How can a binder grip a surface where aromatic rings lie among long, charged side chains? Rings gain from being covered, while charges are costly to take out of water. This site on a response regulator receiver protein from Parvarchaeum has both, spread over helices, strands and loops.

Target sequence: MRNTDITAEPGKEFVFRLKDGKEVGRAGTLNGFESLIRTLPSDSLEFHNNGKHFSAWLRYLKQDKIANAFDRIDSKGELLRKDLLNAIKLNKL

Starting binder, a nanobody: QVQLQESGGGTVQPGGSLKLSCSAAPERISSFAAMGWFRQAPGQEREFVAGIFGFPGYTYYADSVKGRFTISRDNAMNAVYLQMNSVKAEDTAVYYCAARRSNRGSLRESEFDYWGQGTQVTVSS

Here is the predicted structure of the unmutated complex.
């Protein structure tokens, strides 16, 4: 299935932000997105998860299974990071 | 020259609702990567209220308005809206629409290049 990393069109990258809007990372690919979830501040992950920003972008990439799993996650802090990463791992095909 | 124009301001009772609109000319709002609302009460610094950024259009809210205000963008109507519900006396301010072309940066006032003249919202008991 995955011969190449799933890639967003130019200008449609996911921009990780803090709740004040400050950019803290940017991903143009699904693998890059996963890597940043592993490393960026949990405050950024909470901000985007609370706003359903991750699932919206994942649906743009046609990753509906991952997006649906993300919509069910309401955890916080480091548990949120683990839940998001597990959802990606379990729903890659 | 891009001009932003706010409308919909006025007087509202506490607990009531009001909807603000912002449009752009001669360019359309779709030409901006980010748009938002700021407000300034007498004697206060201008503060961020809500913003809509990037693709597919992420929304951001100040803690003081979260759950009560909703920002939206309608490119077909050439408008960005701020729906204000459950308004409080503390919401009394001049509300400004702001825009920028870059999807970089933060929600700080200095990151926005284009500004409207403002519309007064007064919450009176």
């Amino acid at each position: 299935m995955r011969n190449t990393d799933i890639t967003a069109e130019p200008g449609k990258e996911f921009v990780f932000r803090l709740k004040d809007g400050k950019e803290v990372g940017r991903a143009g690919t699904l693998n890059g997105f996963e890597s940043l979830i592993r490393t960026l501040p949990s405050d950024s992950l909470e901000f985007h998860n609370n706003g359903k920003h991750f699932s919206a972008w994942l649906r743009y990439l046609k990753q509906d299974k991952i997006a649906n799993a993300f919509d069910r996650i309401d955890s916080k802090g480091e548990l949120l990071r683990k839940d998001l990463l597990n959802a990606i791992k379990l729903n890659k095909l | 020259q891009v001009q932003l124009q706010e409308s919909g301001g006025g007087t509202v009772q506490p607990g009531g609702s009001l909807k603000l609109s912002c449009s752009a000319a001669p360019e359309r709002i779709s030409s901006f990567a980010a748009m938002g609302w700021f407000r300034q009460a007498p004697g206060q610094e201008r503060e961020f209220v809500a913003g809509i950024f990037g693709f597919p259009g992420y929304t951001y809210y100040a803690d003081s308005v979260k759950g009560r205000f909703t920002i939206s963008r309608d490119n077909a109507m050439n408008a960005v809206y701020l729906q204000m519900n459950s308004v409080k006396a503390e919401d009394t301010a001049v509300y400004y629409c702001a825009a920028r072309r870059s999807n970089r940066g933060s929600l700080r006032e200095s990151e926005f290049d284009y500004w409207g003249q403002g519309t007064q919202v007064t919450v009176s008991s």

All structures and binding outcomes here are computed predictions, not measurements. Numbering runs sequentially along each chain, following no antibody scheme. Each mutant is built from and compared with the best design so far, and its replacements carry forward only where stated.

Problem: Keep, cut or indifferent: phenylalanine 55 to tyrosine with asparagine 103 to threonine?

Solution: Cut; predicted binding worsens. Binder Phe55, in CDR2, rests on target Lys12 and Tyr60, and binder Asn103, in CDR3, makes a backbone hydrogen bond to target Arg17. The mutant cannot be placed reliably, so the cause is unclear.

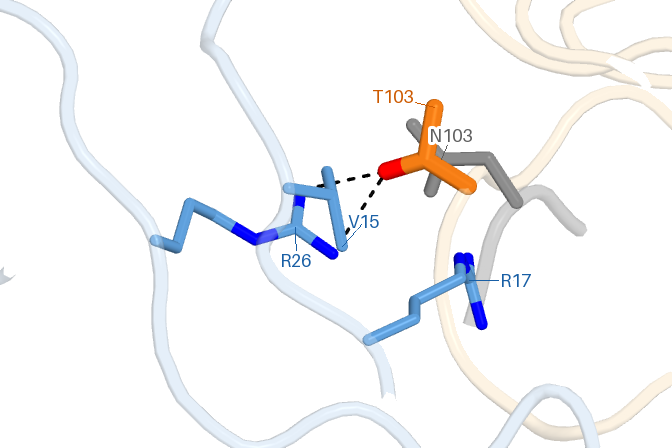
Asparagine 103 to threonine, with the old side chain gray, the new one orange, and target Val15, Arg17 and Arg26 blue. In every panel, a dashed line is a polar contact in that particular model; the description keeps to bonds found in a majority of the models.

Problem: Does the nanobody bind better with tyrosine 60 to glutamine and serine 106 to leucine?

Solution: No, it is predicted to bind worse. Binder Tyr60 lies against target Arg17 and Phe47, and binder Ser106 against target Lys22. Losing the ring may cost packing, though the new geometry is uncertain.

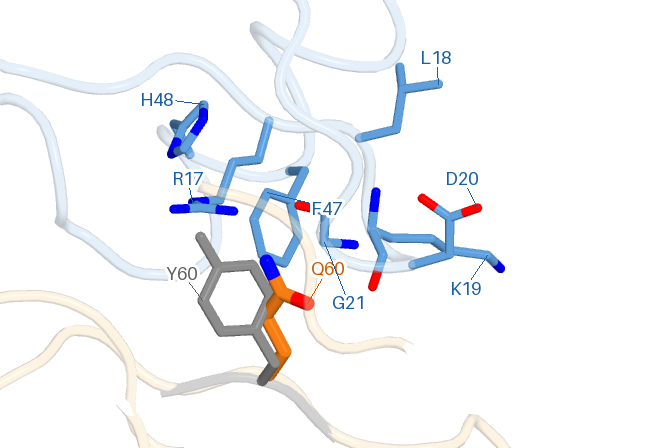
Tyrosine 60 to glutamine, overlaid on the earlier pose, with target Arg17 and Phe47.

Problem: A colleague thinks glycine 57 to proline with asparagine 103 to serine weakens binding. Do you agree?

Solution: No, predicted binding is comparable, and neither is kept. Binder Gly57 has no lasting contact, and serine could preserve the backbone bond from binder Asn103 to target Arg17, but the model is too uncertain to confirm this.

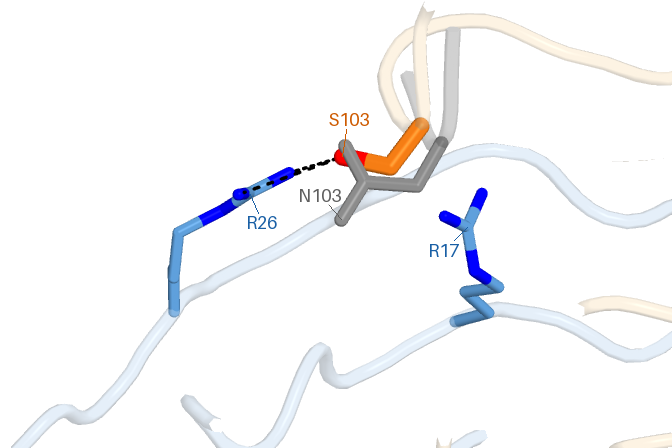
Asparagine 103 to serine, with target Arg17 and Arg26.

Problem: State whether phenylalanine 55 to tyrosine with tyrosine 58 to leucine is favourable or unfavourable.

Solution: Unfavourable, by prediction. Binder Phe55 covers target Lys12 and Tyr60, while binder Tyr58 meets target Phe14 and His53. With both altered and no dependable pose, the effects cannot be separated.

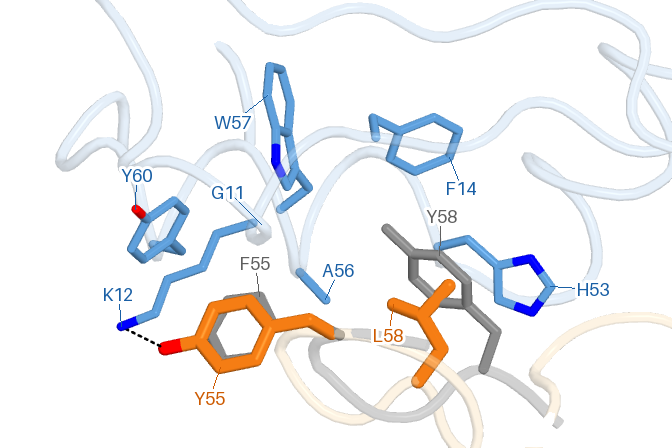
Phenylalanine 55 to tyrosine and tyrosine 58 to leucine, with target Lys12, Phe14, His53 and Tyr60.

Problem: What is your call on threonine 59 to alanine with serine 106 to aspartate?

Solution: Indifferent; predicted binding is flat, so neither stays. Binder Thr59 only grazes target His53, and binder Ser106 touches target Lys22. Aspartate might pair with that lysine, but its placement is unresolved.

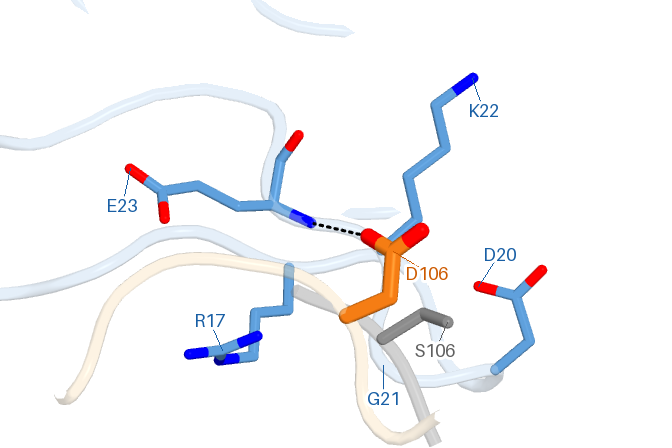
Serine 106 to aspartate, with target Arg17, Lys22 and Glu23.

Problem: Is binding better with glycine 54 to phenylalanine and tyrosine 60 to phenylalanine?

Solution: Yes, predicted binding improves, and both carry forward. Without the hydroxyl, binder Phe60 still contacts target Arg17 and Phe47 and adds Lys19 and Gly21. Binder position 54 has no stable contact before or after.

Elsewhere, binder Phe55 reaches target Trp57, and binder Tyr58 gains packing on target Arg17 and a hydrogen bond to the target's Val15 backbone. Binder Asp63 loses its salt bridge to target Lys19, while binder Arg100 is no longer near like-charged target Arg17. CDR2 seems to settle more closely, though neither replacement can be credited alone.

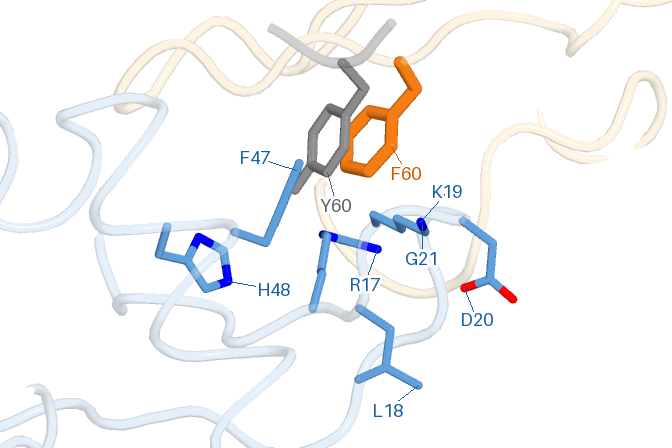
Tyrosine 60 to phenylalanine, with target Arg17, Lys19, Gly21 and Phe47.

Problem: Does tyrosine 58 to isoleucine weaken binding, as a colleague suspects?

Solution: No, predicted binding is stronger, and isoleucine stays. Binder Tyr58 contacts target Phe14, Arg17, His48 and His53 and bonds to the Val15 backbone; Ile58 instead sits against target Phe47 and His53. A compact nonpolar group apparently fits well enough to outweigh the lost bond.

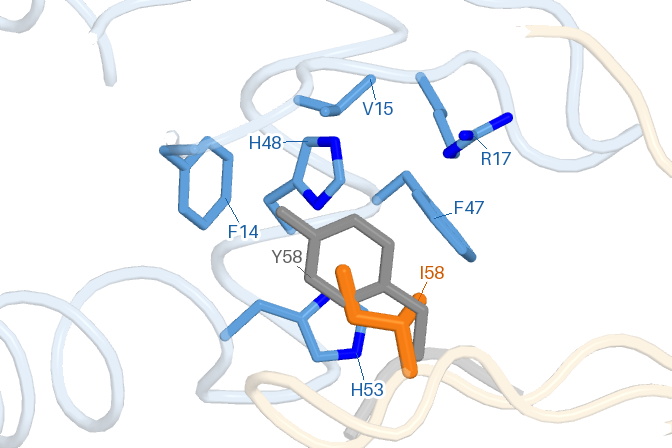
Tyrosine 58 to isoleucine, with target Phe14, Val15, Phe47 and His53.

Problem: Is phenylalanine 53 to tyrosine with isoleucine 58 to aspartate favourable or unfavourable?

Solution: Unfavourable in the model. Either ring at binder position 53 lies on target Arg17. Binder Asp58 gains a salt bridge to that arginine, but binder Gly105 loses its backbone bond to it. Placing a charge against target Phe47 and His53 may cost more than the bridge returns.

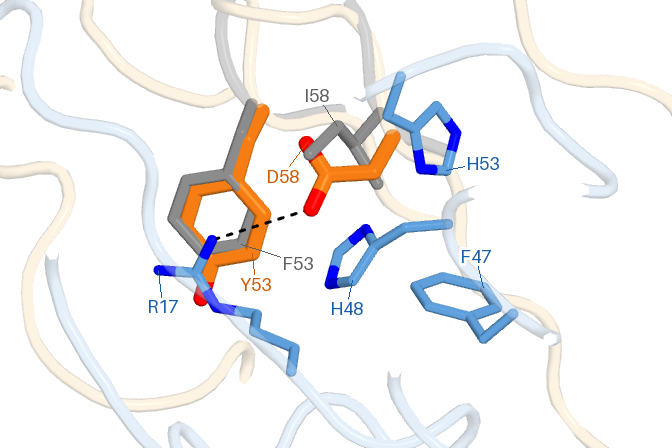
Isoleucine 58 to aspartate and phenylalanine 53 to tyrosine, with target Arg17, Phe47 and His53.

Problem: Keep, cut or indifferent: phenylalanine 53 to tyrosine with phenylalanine 60 to threonine?

Solution: Cut; predicted binding worsens greatly. Both binder phenylalanines touch target Arg17, with Phe60 also spanning target Lys19 to Gly21 and Phe47. Neither new residue holds a contact, and the binder shifts. Threonine is probably too small for that space.

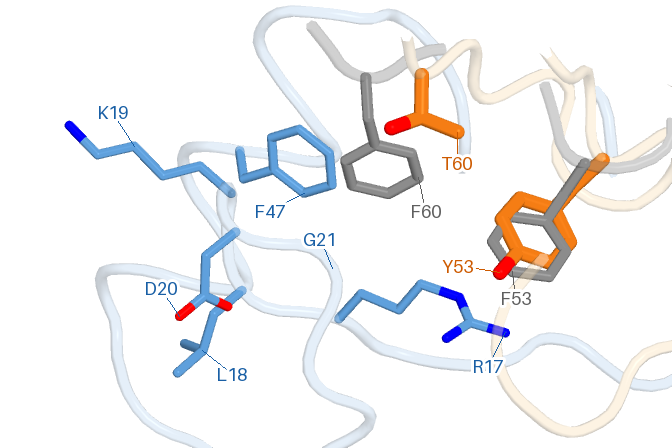
Phenylalanine 60 to threonine and phenylalanine 53 to tyrosine, with target Arg17, Lys19 and Phe47.

Problem: Does the nanobody bind better with arginine 104 to serine and glycine 105 to leucine?

Solution: No, predicted binding is far worse. Binder Arg104 packs against target Arg26 despite their like charges, and binder Gly105 makes backbone bonds to target Arg17 and Glu23. Leucine may crowd this close approach, although no trustworthy pose shows it.

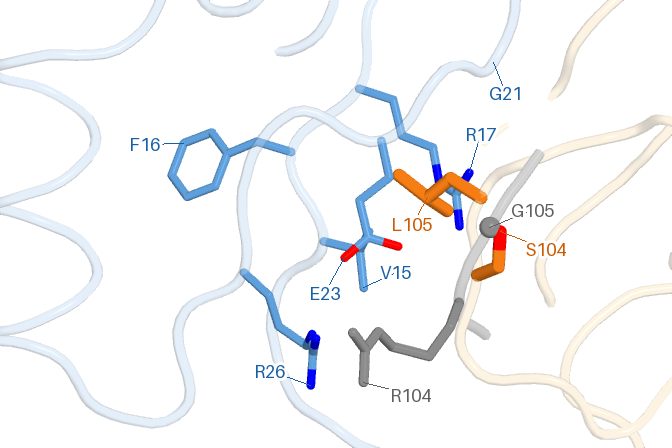
Arginine 104 to serine and glycine 105 to leucine, overlaid on the earlier pose, with target Arg17, Glu23 and Arg26.

Problem: A colleague expects poorer binding from phenylalanine 60 to glutamate. Do you?

Solution: Yes, far poorer by prediction. The mutant's placement is uncertain, but glutamate is presumably a poor substitute for a ring against target Phe47, even with target Arg17 and Lys19 offering opposite charges.

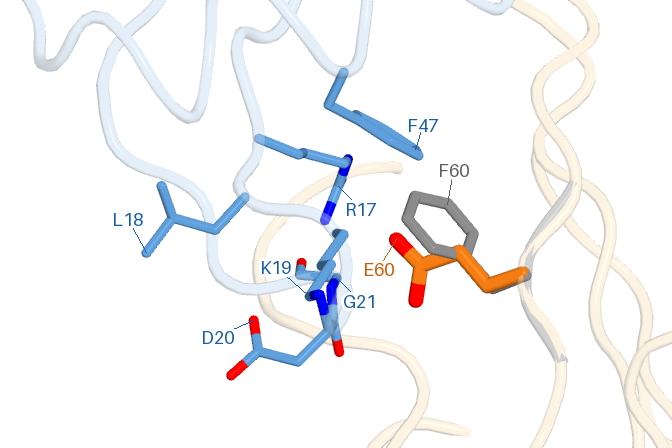
Phenylalanine 60 to glutamate, overlaid on the earlier pose, with target Arg17, Lys19 and Phe47.

Problem: State whether threonine 59 to isoleucine with glutamate 109 to proline is favourable or unfavourable.

Solution: Strongly favourable in the model, and both carry forward. Before and after, binder position 59 merely brushes target Phe47 and position 109 has no persistent contact. Binder Leu107 gains contact with target Gly21, which hardly explains so large a gain. The replacements might stabilise the binding loops.

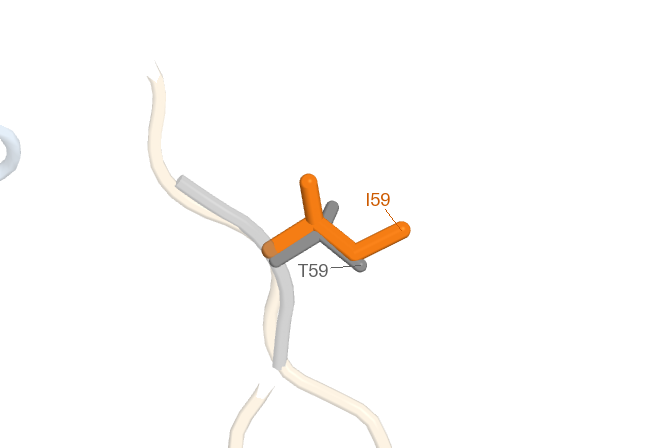
Threonine 59 to isoleucine, with no target residue near enough to draw.

Problem: What is your call on phenylalanine 53 to glutamate with phenylalanine 55 to histidine?

Solution: Cut; predicted binding falls sharply. Binder Phe53 covers target Arg17, and binder Phe55 covers target Lys12, Trp57 and Tyr60. More polar groups probably pack less well there, though their contacts cannot be assigned.

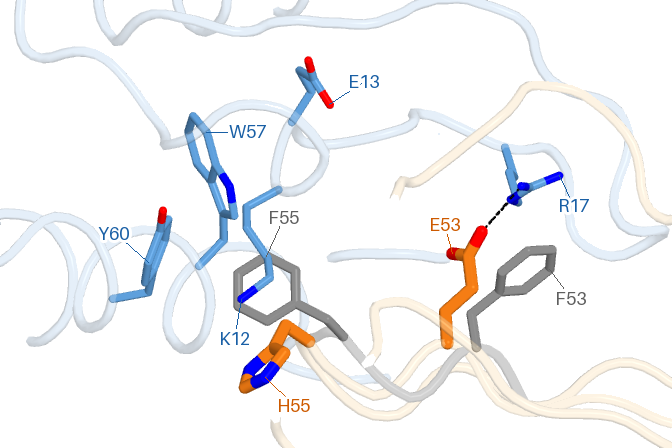
Phenylalanine 55 to histidine and phenylalanine 53 to glutamate, with target Lys12, Arg17, Trp57 and Tyr60.

Problem: Is binding better with phenylalanine 53 to leucine and phenylalanine 55 to leucine?

Solution: No, it is predicted to be much worse. The leucines reach the same target residues as the rings, suggesting that nonpolar character alone is insufficient. Other contacts rearrange: binder Pro56 gains target Phe14 and His53, binder Phe60 loses target Lys19, and binder Asn103 trades its hydrogen bond to target Arg26 for one to the Glu13 backbone.

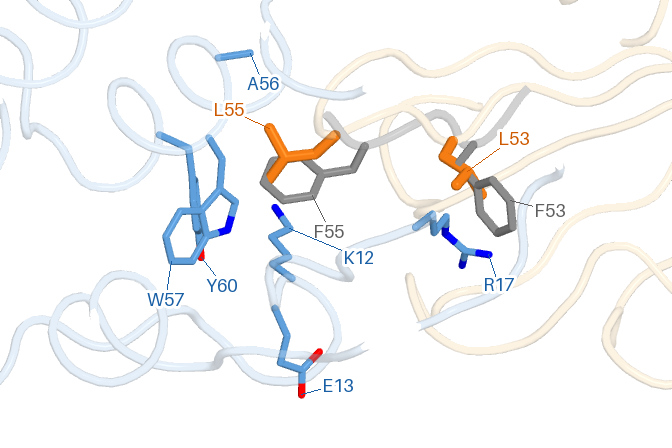
Phenylalanines 53 and 55 to leucine, with target Lys12, Arg17, Trp57 and Tyr60.

Problem: Does phenylalanine 55 to tyrosine with serine 106 to tyrosine weaken binding, as a colleague believes?

Solution: Yes, predicted binding is far weaker. Binder Tyr55 retains target Lys12 but loses Trp57 and Tyr60, perhaps because its hydroxyl fits poorly. Binder Tyr106 leans on target Lys22, which serine only skims, and binder Pro56 gains contacts, apparently without compensating.

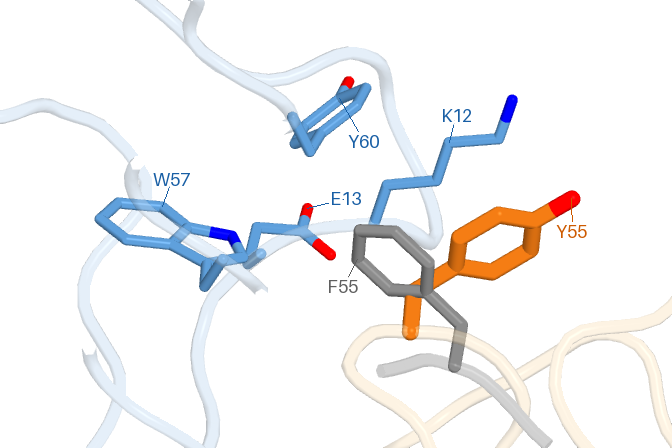
Phenylalanine 55 to tyrosine, with target Lys12, Trp57 and Tyr60.

Problem: Is phenylalanine 53 to tyrosine with isoleucine 58 to serine favourable or unfavourable?

Solution: Highly unfavourable, by prediction. Serine probably cannot cover target Phe47 and His53 as isoleucine does. The pose is unreliable, however, and the altered ring beside target Arg17 may contribute.

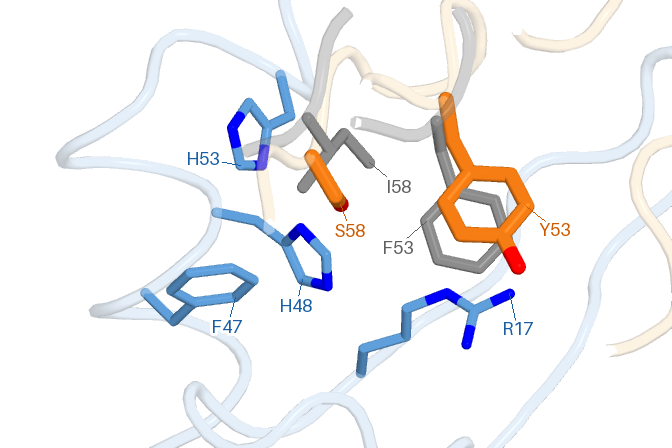
Isoleucine 58 to serine and phenylalanine 53 to tyrosine, with target Arg17, Phe47 and His53.

Problem: Keep, cut or indifferent: phenylalanine 55 to asparagine?

Solution: Cut; predicted binding drops steeply. Binder Asn55 scarcely reaches target Lys12 and leaves Trp57 and Tyr60, while binder Asn103 loses its bond to target Arg26. This lone replacement suggests that the ring's broad nonpolar face matters.

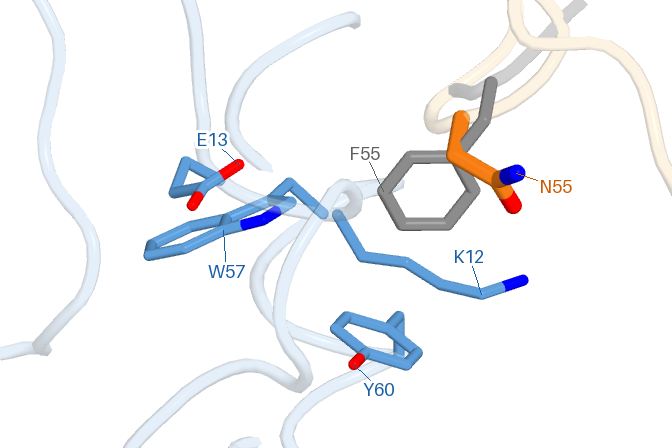
Phenylalanine 55 to asparagine, with target Lys12, Trp57 and Tyr60.

Problem: Does the nanobody bind better with isoleucine 58 to glutamine and leucine 107 to tyrosine?

Solution: No, computed binding is far worse. Binder Gln58 holds target His53 but loses Phe47, while binder Tyr107, like leucine, touches target Gly21. Lost nonpolar packing is a plausible cause, though binder Asn103 also gives up its bond to target Arg26.

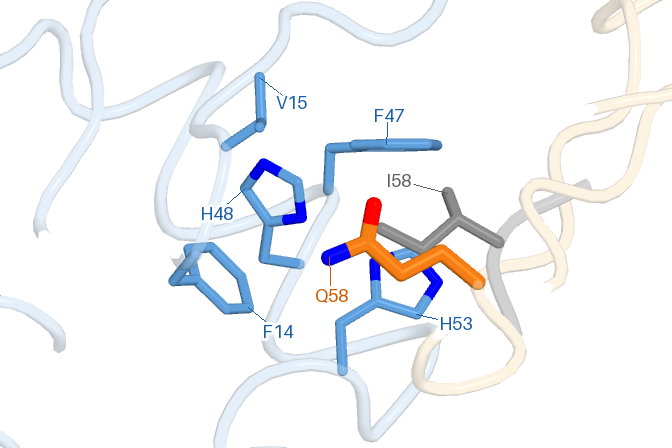
Isoleucine 58 to glutamine, with target Phe47, His48 and His53.

Problem: A colleague thinks phenylalanine 55 to methionine weakens binding. Is that so?

Solution: Yes, predicted binding is weaker. Binder Met55 retains target Trp57 and Tyr60 but loses Lys12. Binder Pro56 gains contacts, and binder Asn103 loses its bond to target Arg26. The loss is milder than with asparagine, suggesting that a flexible nonpolar chain partly replaces the ring.

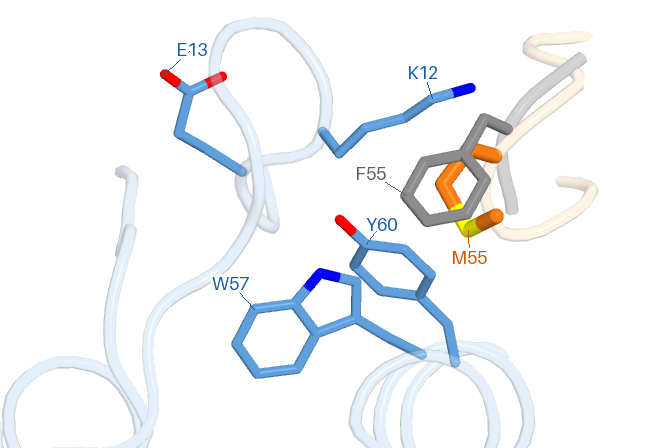
Phenylalanine 55 to methionine, with target Lys12, Trp57 and Tyr60.

The best design overall combines glycine 54 to phenylalanine, tyrosine 58 to isoleucine, threonine 59 to isoleucine, tyrosine 60 to phenylalanine and glutamate 109 to proline. It is predicted to bind far better than the start, with a confidently modelled interface.

Final sequence: QVQLQESGGGTVQPGGSLKLSCSAAPERISSFAAMGWFRQAPGQEREFVAGIFFFPGIIFYADSVKGRFTISRDNAMNAVYLQMNSVKAEDTAVYYCAARRSNRGSLRPSEFDYWGQGTQVTVSS

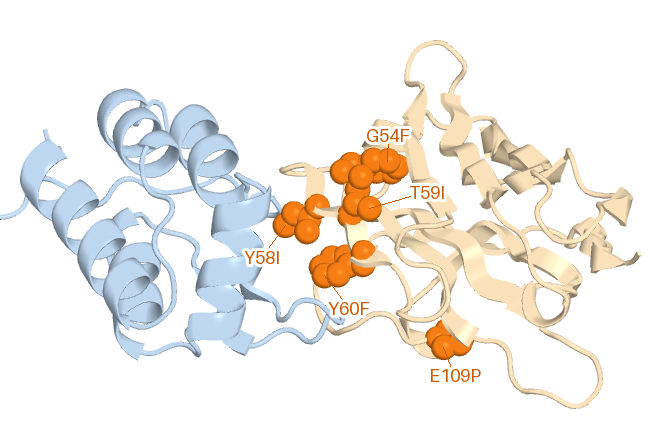
The final complex, with the target pale blue, the binder pale orange and changed side chains as orange spheres.

The predictions favour a nonpolar CDR2 face on the binder: Phe53 on target Arg17, Phe55 on target Lys12, Trp57 and Tyr60, Ile58 on target Phe47 and His53, and Phe60 across target Arg17, Lys19 to Gly21 and Phe47. Single replacements support the choices at 55, 58 and 60; position 53 changes only in pairs. The models also favour retaining the CDR3 backbone bonds of binder Asn103 and Gly105, and keeping binder Ile59 with Pro109, whose benefit appears indirect.

They argue against small, polar or charged groups at the CDR2 packing positions, even where a salt bridge is available, and against extra hydroxyls on those rings, although that evidence comes only from paired replacements.